# Side-chain replacements in a minibinder for a tail assembly protein

The target is a tail assembly protein.

Target sequence: MELTVAKRSIEIKFDFKTMFKINNRLGTVNKETGERNADGVGTLFYKILERDDTAIVDLVKLSVGSGKKALSEDEVLDSIAELVEEEGSTEALFKEVENDMVESGFFKEKISKYIESMEKSVKYLEAREDADEAQIQIVKDMIGKMKDAIS

Starting binder sequence: MTTEERIEEIIENVGDPEVREAMAKTFEDLIEFAREGDTEIFNNLLMFYIQAVKKLIKKKLDEDDQEKAFEILEEFRDALEELAAEEEEEQ

Co-folded model of the target and the binder:
């Protein structure tokens, strides 16, 4: 897909190289090694479903890289603000990202594995003596949202 | 200063009482998970809770206050991850 930022057309590809960059930026930190885990794609997908604008900032900045062509967070946020003024929402943008992630074999596979990890977390929560059913249902609702989106 | 004390100070730096309460709840729940759960479960729940606080900040605060609150939230996330690492080493 393509997005216009600061009058530039930015190509966003959901390929293996982009997956690696996303995991390095958004992956959780391994508590024993200090290194980032490979769960960043799942985190990104969750942010996209939540309509978190920082997911777009991350994607644009990763796509252009560092150096002379780098874009600032403010430049990306300004472009998102312009989109809201012109179209009334960012919904079409987020939908396009969501669809492209799901259509990528690399991303869809990692998202599916992330969902499996989240399902294990739900089982852990359900097994606790002080299980909080409302909290568990919120997590289950998000898992359902992610499953629906990749189906 | 302990990591727990640092987290408490970070929470107090947030001016909005509703955001402060959400962060305090996050701290209460996640410290318990850090002591009991494995790393994967903690990390999954941390991400969920942080996103919930981000949504509250976007809903409650104006743009200028949001930027400051997001910076504080990043410090909060980092401190929680540090706390989890400390808890694992003690086990």
């Amino acid at each position: 897909m393509e997005l216009t930022v600061a009058k530039r057309s930015i190509e966003i590809k959901f390929d293996f190289k982009t997956m690696f960059k996303i995991n390095n930026r958004l992956g959780t930190v391994n508590k024993e090694t200090g290194e980032r885990n490979a769960d960043g794609v799942g985190t990104l997908f969750y942010k996209i479903l939540e309509r978190d604008d920082t997911a777009i900032v991350d994607l644009v900045k990763l796509s252009v890289g560092s150096g002379k062509k780098a874009l600032s967070e403010d430049e990306v946020l300004d472009s998102i603000a312009e989109l809201v003024e012109e179209e009334g929402s960012t919904e079409a943008l987020f939908k396009e990202v969501e669809n492209d992630m799901v259509e990528s074999g690399f991303f869809k596979e990692k998202i599916s594995k992330y969902i499996e990890s989240m399902e294990k977390s739900v089982k852990y929560l359900e097994a606790r003596e002080d299980a909080d059913e409302a909290q568990i249902q919120i997590v289950k609702d998000m898992i359902g949202k992610m499953k629906d989106a990749i189906s | 200063m302990t990591t727990e004390e640092r987290i408490e100070e970070i929470i107090e730096n947030v001016g909005d009482p509703e955001v402060r309460e959400a962060m305090a709840k996050t701290f209460e729940d996640l410290i318990e998970f850090a002591r009991e759960g494995d790393t994967e479960i903690f990390n999954n729940l941390l991400m969920f809770y942080i996103q919930a606080v981000k949504k509250l900040i976007k809903k409650k605060l104006d743009e200028d206050d949001q930027e400051k609150a997001f910076e504080i939230l990043e410090e909060f996330r980092d401190a929680l991850e540090e706390l989890a690492a400390e808890e694992e080493e003690e086990q």

Every structure and change in binding described here comes from a computer model, and none has been measured.

## M47F

Q: The starting binder has no reliable modelled position on the target, so its M47, in helix 3, has no known partners. What does M47F do?

A: Computed binding goes up sharply, and this variant becomes the baseline. F47 rests against the target's T43, Y46, K47 and M142. A broad, rigid ring probably anchors the binder here in a way that flexible methionine cannot.

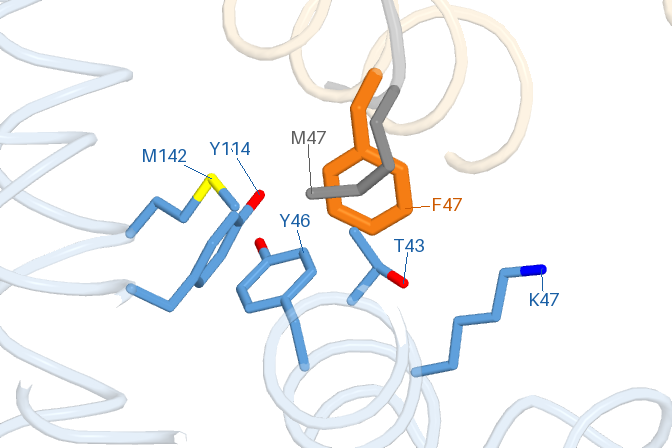
M47F beside target residues T43, Y46, K47 and M142, with the old side chain in gray, the new one in orange and the target's residues in blue. Each close-up shows one of several predicted models, with close polar atoms joined by dashes; a bond that most other predictions lack is treated as absent in the text.

## F48L+E81N

Q: The binder's F48 lies against the target's I138, V139 and M142, while E81, in helix 4, grazes target K31. How does F48L+E81N fare?

A: The modelled interaction gets stronger, and both replacements join the baseline. L48 contacts the target's M118 and M142, N81 has no stable partner, and binder E88 gains a salt bridge to target K31. Leucine may fit better between the methionines, but neither replacement is tested alone.

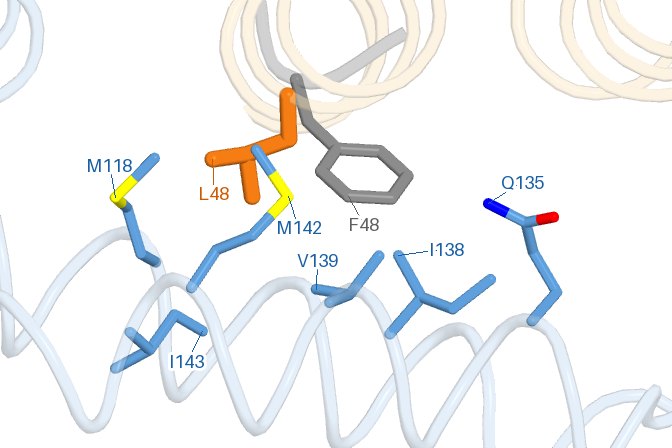
F48L with target residues including M118, I138, V139 and M142.

## F33I

Q: In binder helix 2, F33 touches the target's Y124, L125 and R128. What happens with F33I?

A: Computed binding holds steady, so the baseline keeps F33. I33 reaches only Y124, and binder E36 loses its salt bridge to target R128, while binder Y49 picks up target V139. A smaller hydrophobic group seems to be enough here.

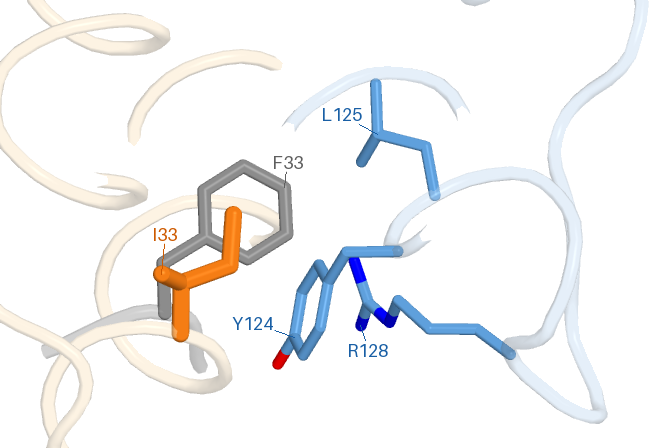
F33I near the target's Y124, L125 and R128.

## L45R+A85V

Q: The binder's L45 sits against target S121, Y124 and L125, and its A85 brushes target K31. What is the effect of L45R+A85V?

A: The pair is predicted to be very harmful and is dropped. The model can no longer place the binder reliably. Forcing charged arginine onto a largely nonpolar patch is a plausible cause, though V85 may contribute.

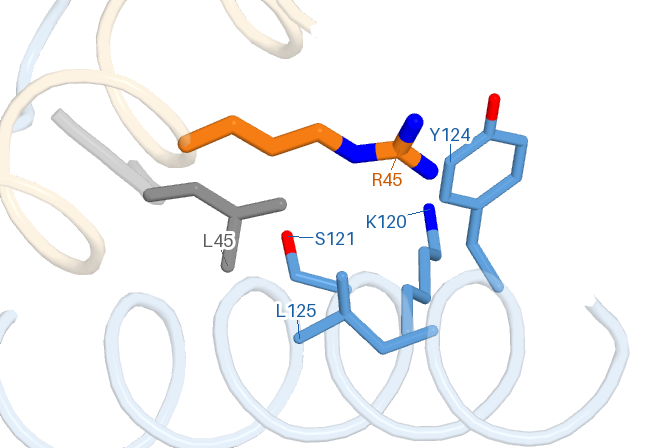
L45R with the target's K120, S121, Y124 and L125.

## E32A

Q: Binder E32 makes only light contact with the target's Y124 and R128. Does E32A change anything?

A: The replacement is predicted to be harmless but brings no gain, and the baseline stands. A32 still grazes R128. Elsewhere, binder E36 loses its hydrogen bond to Y124, while binder L48 and Y49 gain hydrophobic contacts. The glutamate probably contributes little from the rim of the interface.

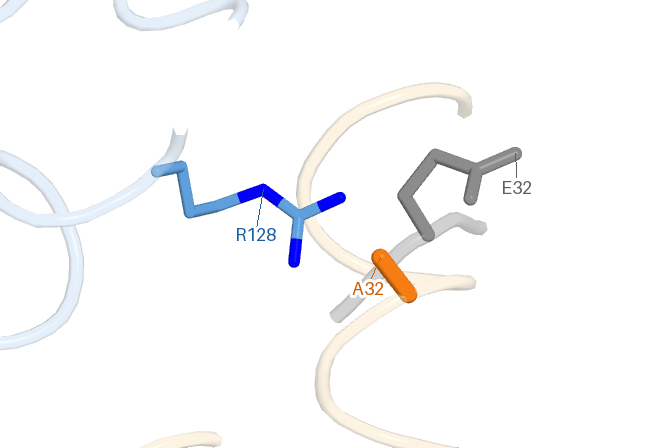
E32A next to target R128.

## E32A+K55L

Q: Binder E32 skims target Y124 and R128, and binder K55 lies near another positive charge, target K145. What comes of E32A+K55L?

A: The modelled interaction is about as strong as before, and neither replacement is kept. A32 grazes R128, and L55 lightly touches the target's Y46 and E50. Since E32A alone is also neutral, removing the like charge appears to buy little, perhaps because lysines can bend away from each other.

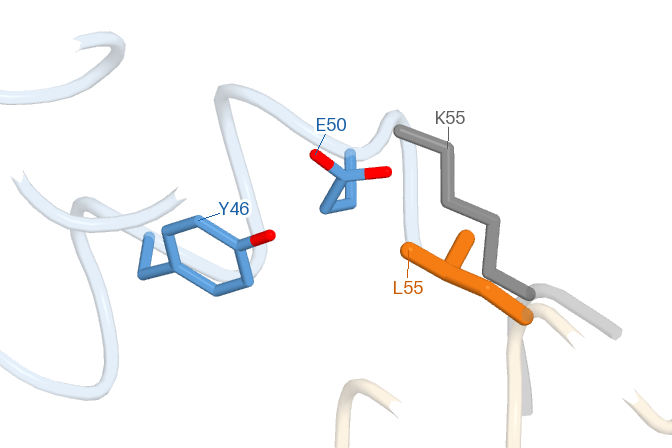
K55L alongside the target's Y46 and E50.

## I41V+F47I

Q: The binder's I41 contacts target Y124, and its F47 contacts target T43, Y46 and K47. How does I41V+F47I turn out?

A: Computed binding goes down steeply, and the variant is discarded. No dependable bound arrangement remains. Given the effect of M47F, the lost ring is the likelier cause, since branched isoleucine cannot offer the same flat face. This variant alone cannot rule out V41.

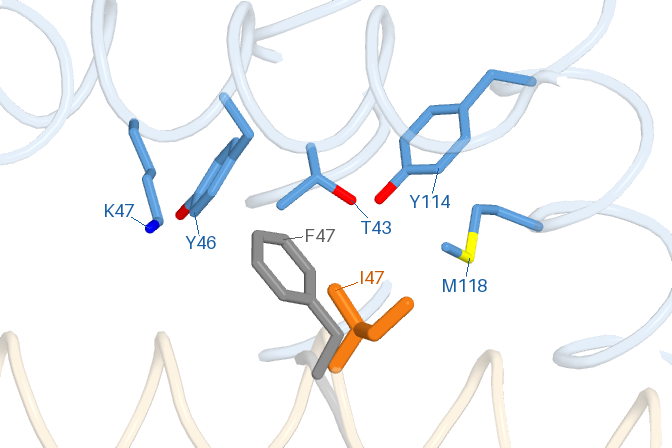
F47I among the target's T43, Y46, K47, Y114 and M118.

## I41Y

Q: Binder I41 has target Y124 as its partner. What does I41Y do?

A: The modelled interaction gets weaker, so I41 stays. Y41 touches the target's K120 and S121 as well as Y124, while binder L45 loses contact with Y124. The bulky ring may disturb how helix 3 sits, although the contacts do not clearly explain the decline.

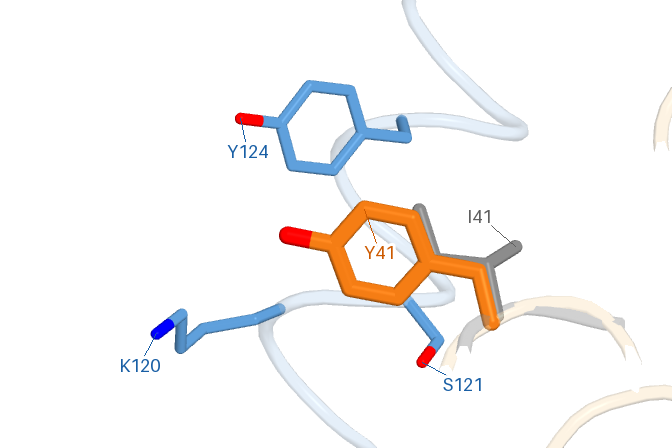
I41Y against the target's K120, S121 and Y124.

## E32P+Q51V

Q: Binder E32 is at the fringe of target Y124 and R128, and binder Q51 leans on target Y46. What follows from E32P+Q51V?

A: There is no real change in computed binding, and the baseline remains. V51 keeps Y46 and adds target M142, while P32 grazes R128. Binder D29 gains a backbone hydrogen bond with R128, but binder E36 loses its polar links to Y124 and R128. These gains and losses may cancel.

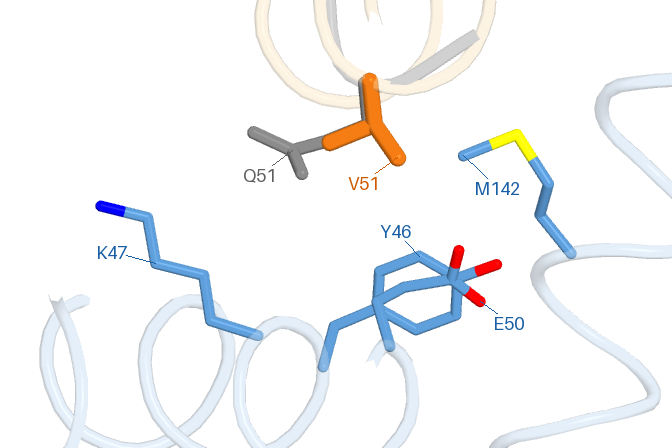
Q51V with the target's Y46, K47, E50 and M142.

## Y49F

Q: The binder's Y49 rests on target Q135. What happens when Y49F removes its hydroxyl?

A: The replacement is predicted to be neutral and is not adopted. F49 contacts the target's L125 and V139 along with Q135, while binder K25 loses its salt bridge to target D132. The hydroxyl appears dispensable, with either ring able to cover this spot.

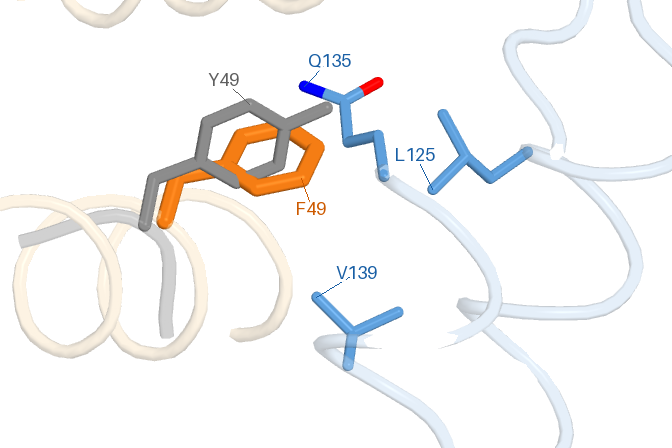
F49 of the Y49F variant near the target's L125, Q135 and V139.

## F33S+K54S

Q: Binder F33 covers target Y124, L125 and R128, and binder K54 forms a salt bridge with target D52. How does F33S+K54S do?

A: The modelled interaction gets much weaker, and the baseline keeps both original residues. S33 touches only Y124, and S54 has no lasting partner. Isoleucine is tolerated at 33 with that same contact, so the cost may come from serine's small, polar side chain, from the lost salt bridge, or from both.

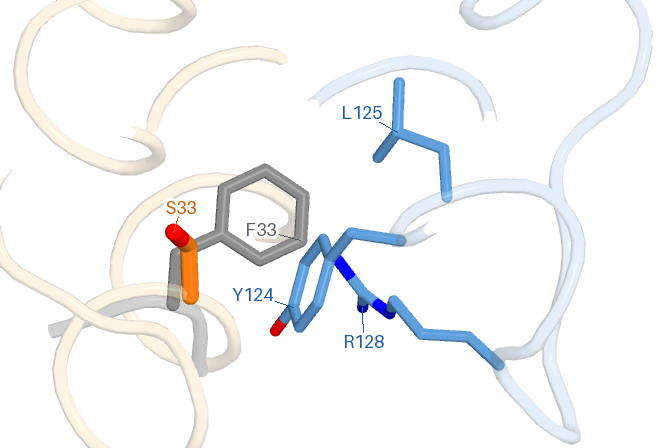
F33S beside the target's Y124, L125 and R128.

## E36I+L45W

Q: Binder E36 hydrogen-bonds to target Y124 and pairs with target R128, while binder L45 contacts target S121, Y124 and L125. What does E36I+L45W bring?

A: A large fall in computed binding rules this variant out. I36 makes no stable contact. W45 hydrogen-bonds to the backbone of target S121 and touches S121, V122, L125 and V139. Other variants lose E36's links at little predicted cost, which suggests that tryptophan's bulk is the problem, though the two replacements are not separated.

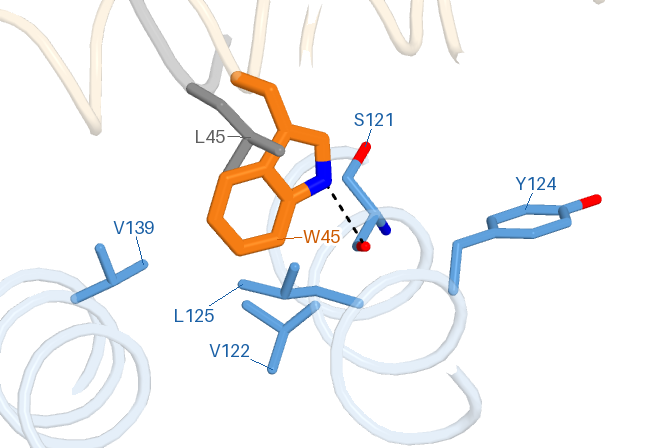
L45W amid the target's S121, V122, Y124, L125 and V139.

## L45F+A52V

Q: Binder L45 nestles against target S121, Y124 and L125, and binder A52 only just reaches target I138 and M142. What about L45F+A52V?

A: The combination is predicted to be strongly harmful and is set aside. F45 shifts to the target's L125 and V139, and V52 has no steady contact. All the variants that replace L45 fare badly, suggesting a site sized for leucine, but each also carries a second replacement.

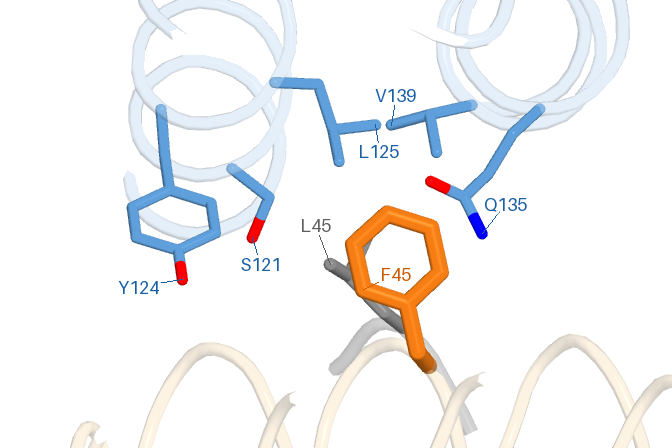
L45F with the target's S121, Y124, L125, Q135 and V139.

## T39D+E88A

Q: Binder T39, in helix 3, has no consistent target partner, and binder E88, in helix 4, forms a salt bridge with target K31. What is the result of T39D+E88A?

A: Computed binding goes up, and both replacements enter the baseline. D39 touches target N30, forms a salt bridge with K31 and hydrogen-bonds to its backbone. A88 lies against K31, and the binder's N43 and N81 gain hydrogen bonds to it. Moving the negative charge may hold this target loop more snugly, though the credit belongs to the pair.

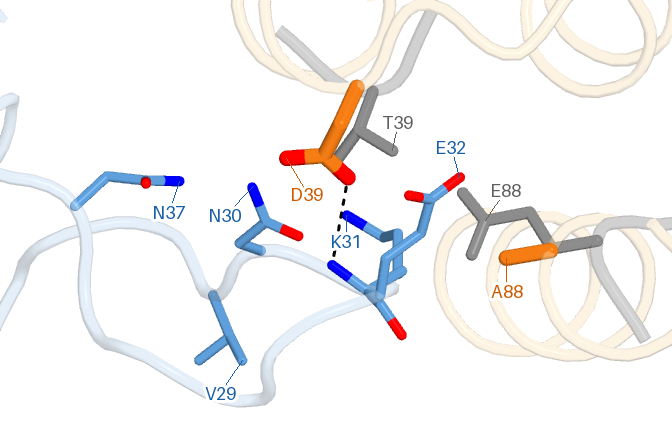
T39D+E88A around the target loop residues V29, N30, K31, E32 and N37.

## I41V

Q: Binder I41 still contacts target Y124. What does I41V do on its own?

A: Predicted binding stays level, and the baseline retains I41. V41 touches the target's S121 and Y124, while binder E36 loses its contacts with Y124 and R128. Valine's acceptability here points to F47I as the cause of the earlier I41V+F47I result, although the baseline has since changed.

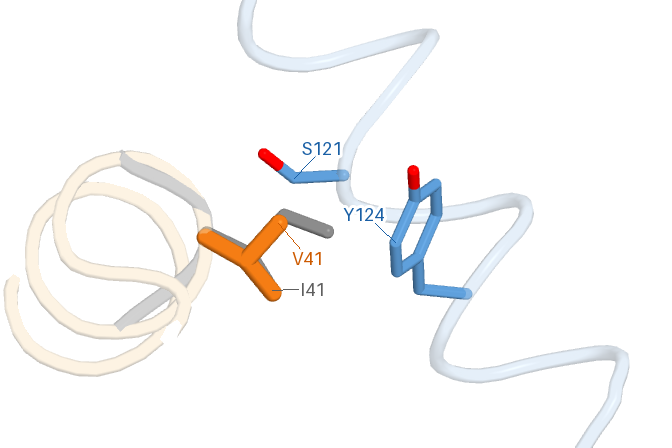
I41V next to the target's S121 and Y124.

## K55R+A85F

Q: Binder K55 now pairs with target E50 while remaining near target K145, and binder A85 brushes target K31. How does K55R+A85F compare?

A: The modelled interaction is essentially unchanged, so the baseline stays. R55 keeps the salt bridge and the nearby like charge, adding a hydrogen bond to target Y46 and contact with M142. F85 lies against the target's V29 and K31. The contacts do not explain why these additions yield no predicted gain.

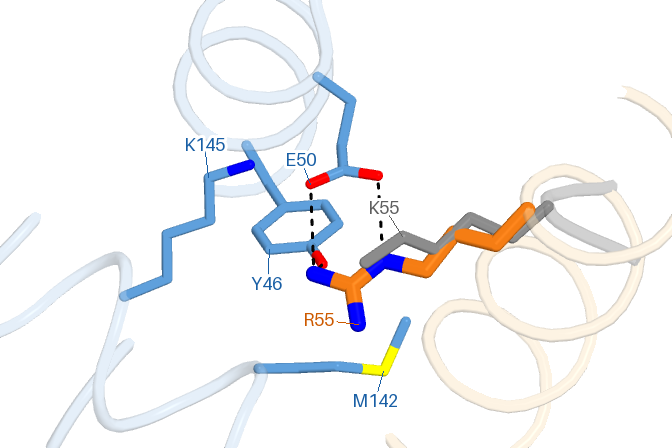
K55R with the target's Y46, E50, M142 and K145.

## The final design

The best design overall carries M47F+F48L+E81N+T39D+E88A. Its computed binding is far stronger than that of the starting binder, and the model is confident of its interface.

Final binder sequence: MTTEERIEEIIENVGDPEVREAMAKTFEDLIEFAREGDDEIFNNLLFLYIQAVKKLIKKKLDEDDQEKAFEILEEFRDALNELAAEEAEEQ

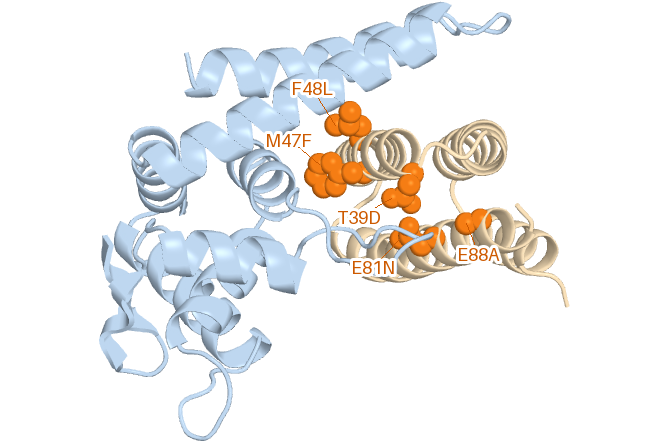
The final complex, with the target in pale blue, the binder in pale orange and the side chains that differ from the start as orange spheres.

## What this target wants from a binder

The predictions favor a hydrophobic core along binder helix 3. The clearest preference is for phenylalanine at 47, against target T43, Y46 and K47. Leucine appears to suit both 45, against target S121, Y124 and L125, and 48, against target M118 and M142, though that evidence comes from paired replacements. Beside target Y124, binder position 41 favors a compact branched side chain, and 33 accepts phenylalanine or isoleucine.

Around that core, the favored design holds target K31 with binder D39, N43, N81 and A88, and pairs binder K54 with target D52. Binder positions 32, 49, 51 and 55 tolerate the alternatives tried, without predicted benefit.

The predictions argue against losing the ring at 47, putting charge or an aromatic ring at 45, placing tyrosine at 41, or cutting both 33 and 54 down to serine. Extra contacts from larger side chains do not reliably raise computed binding on this surface.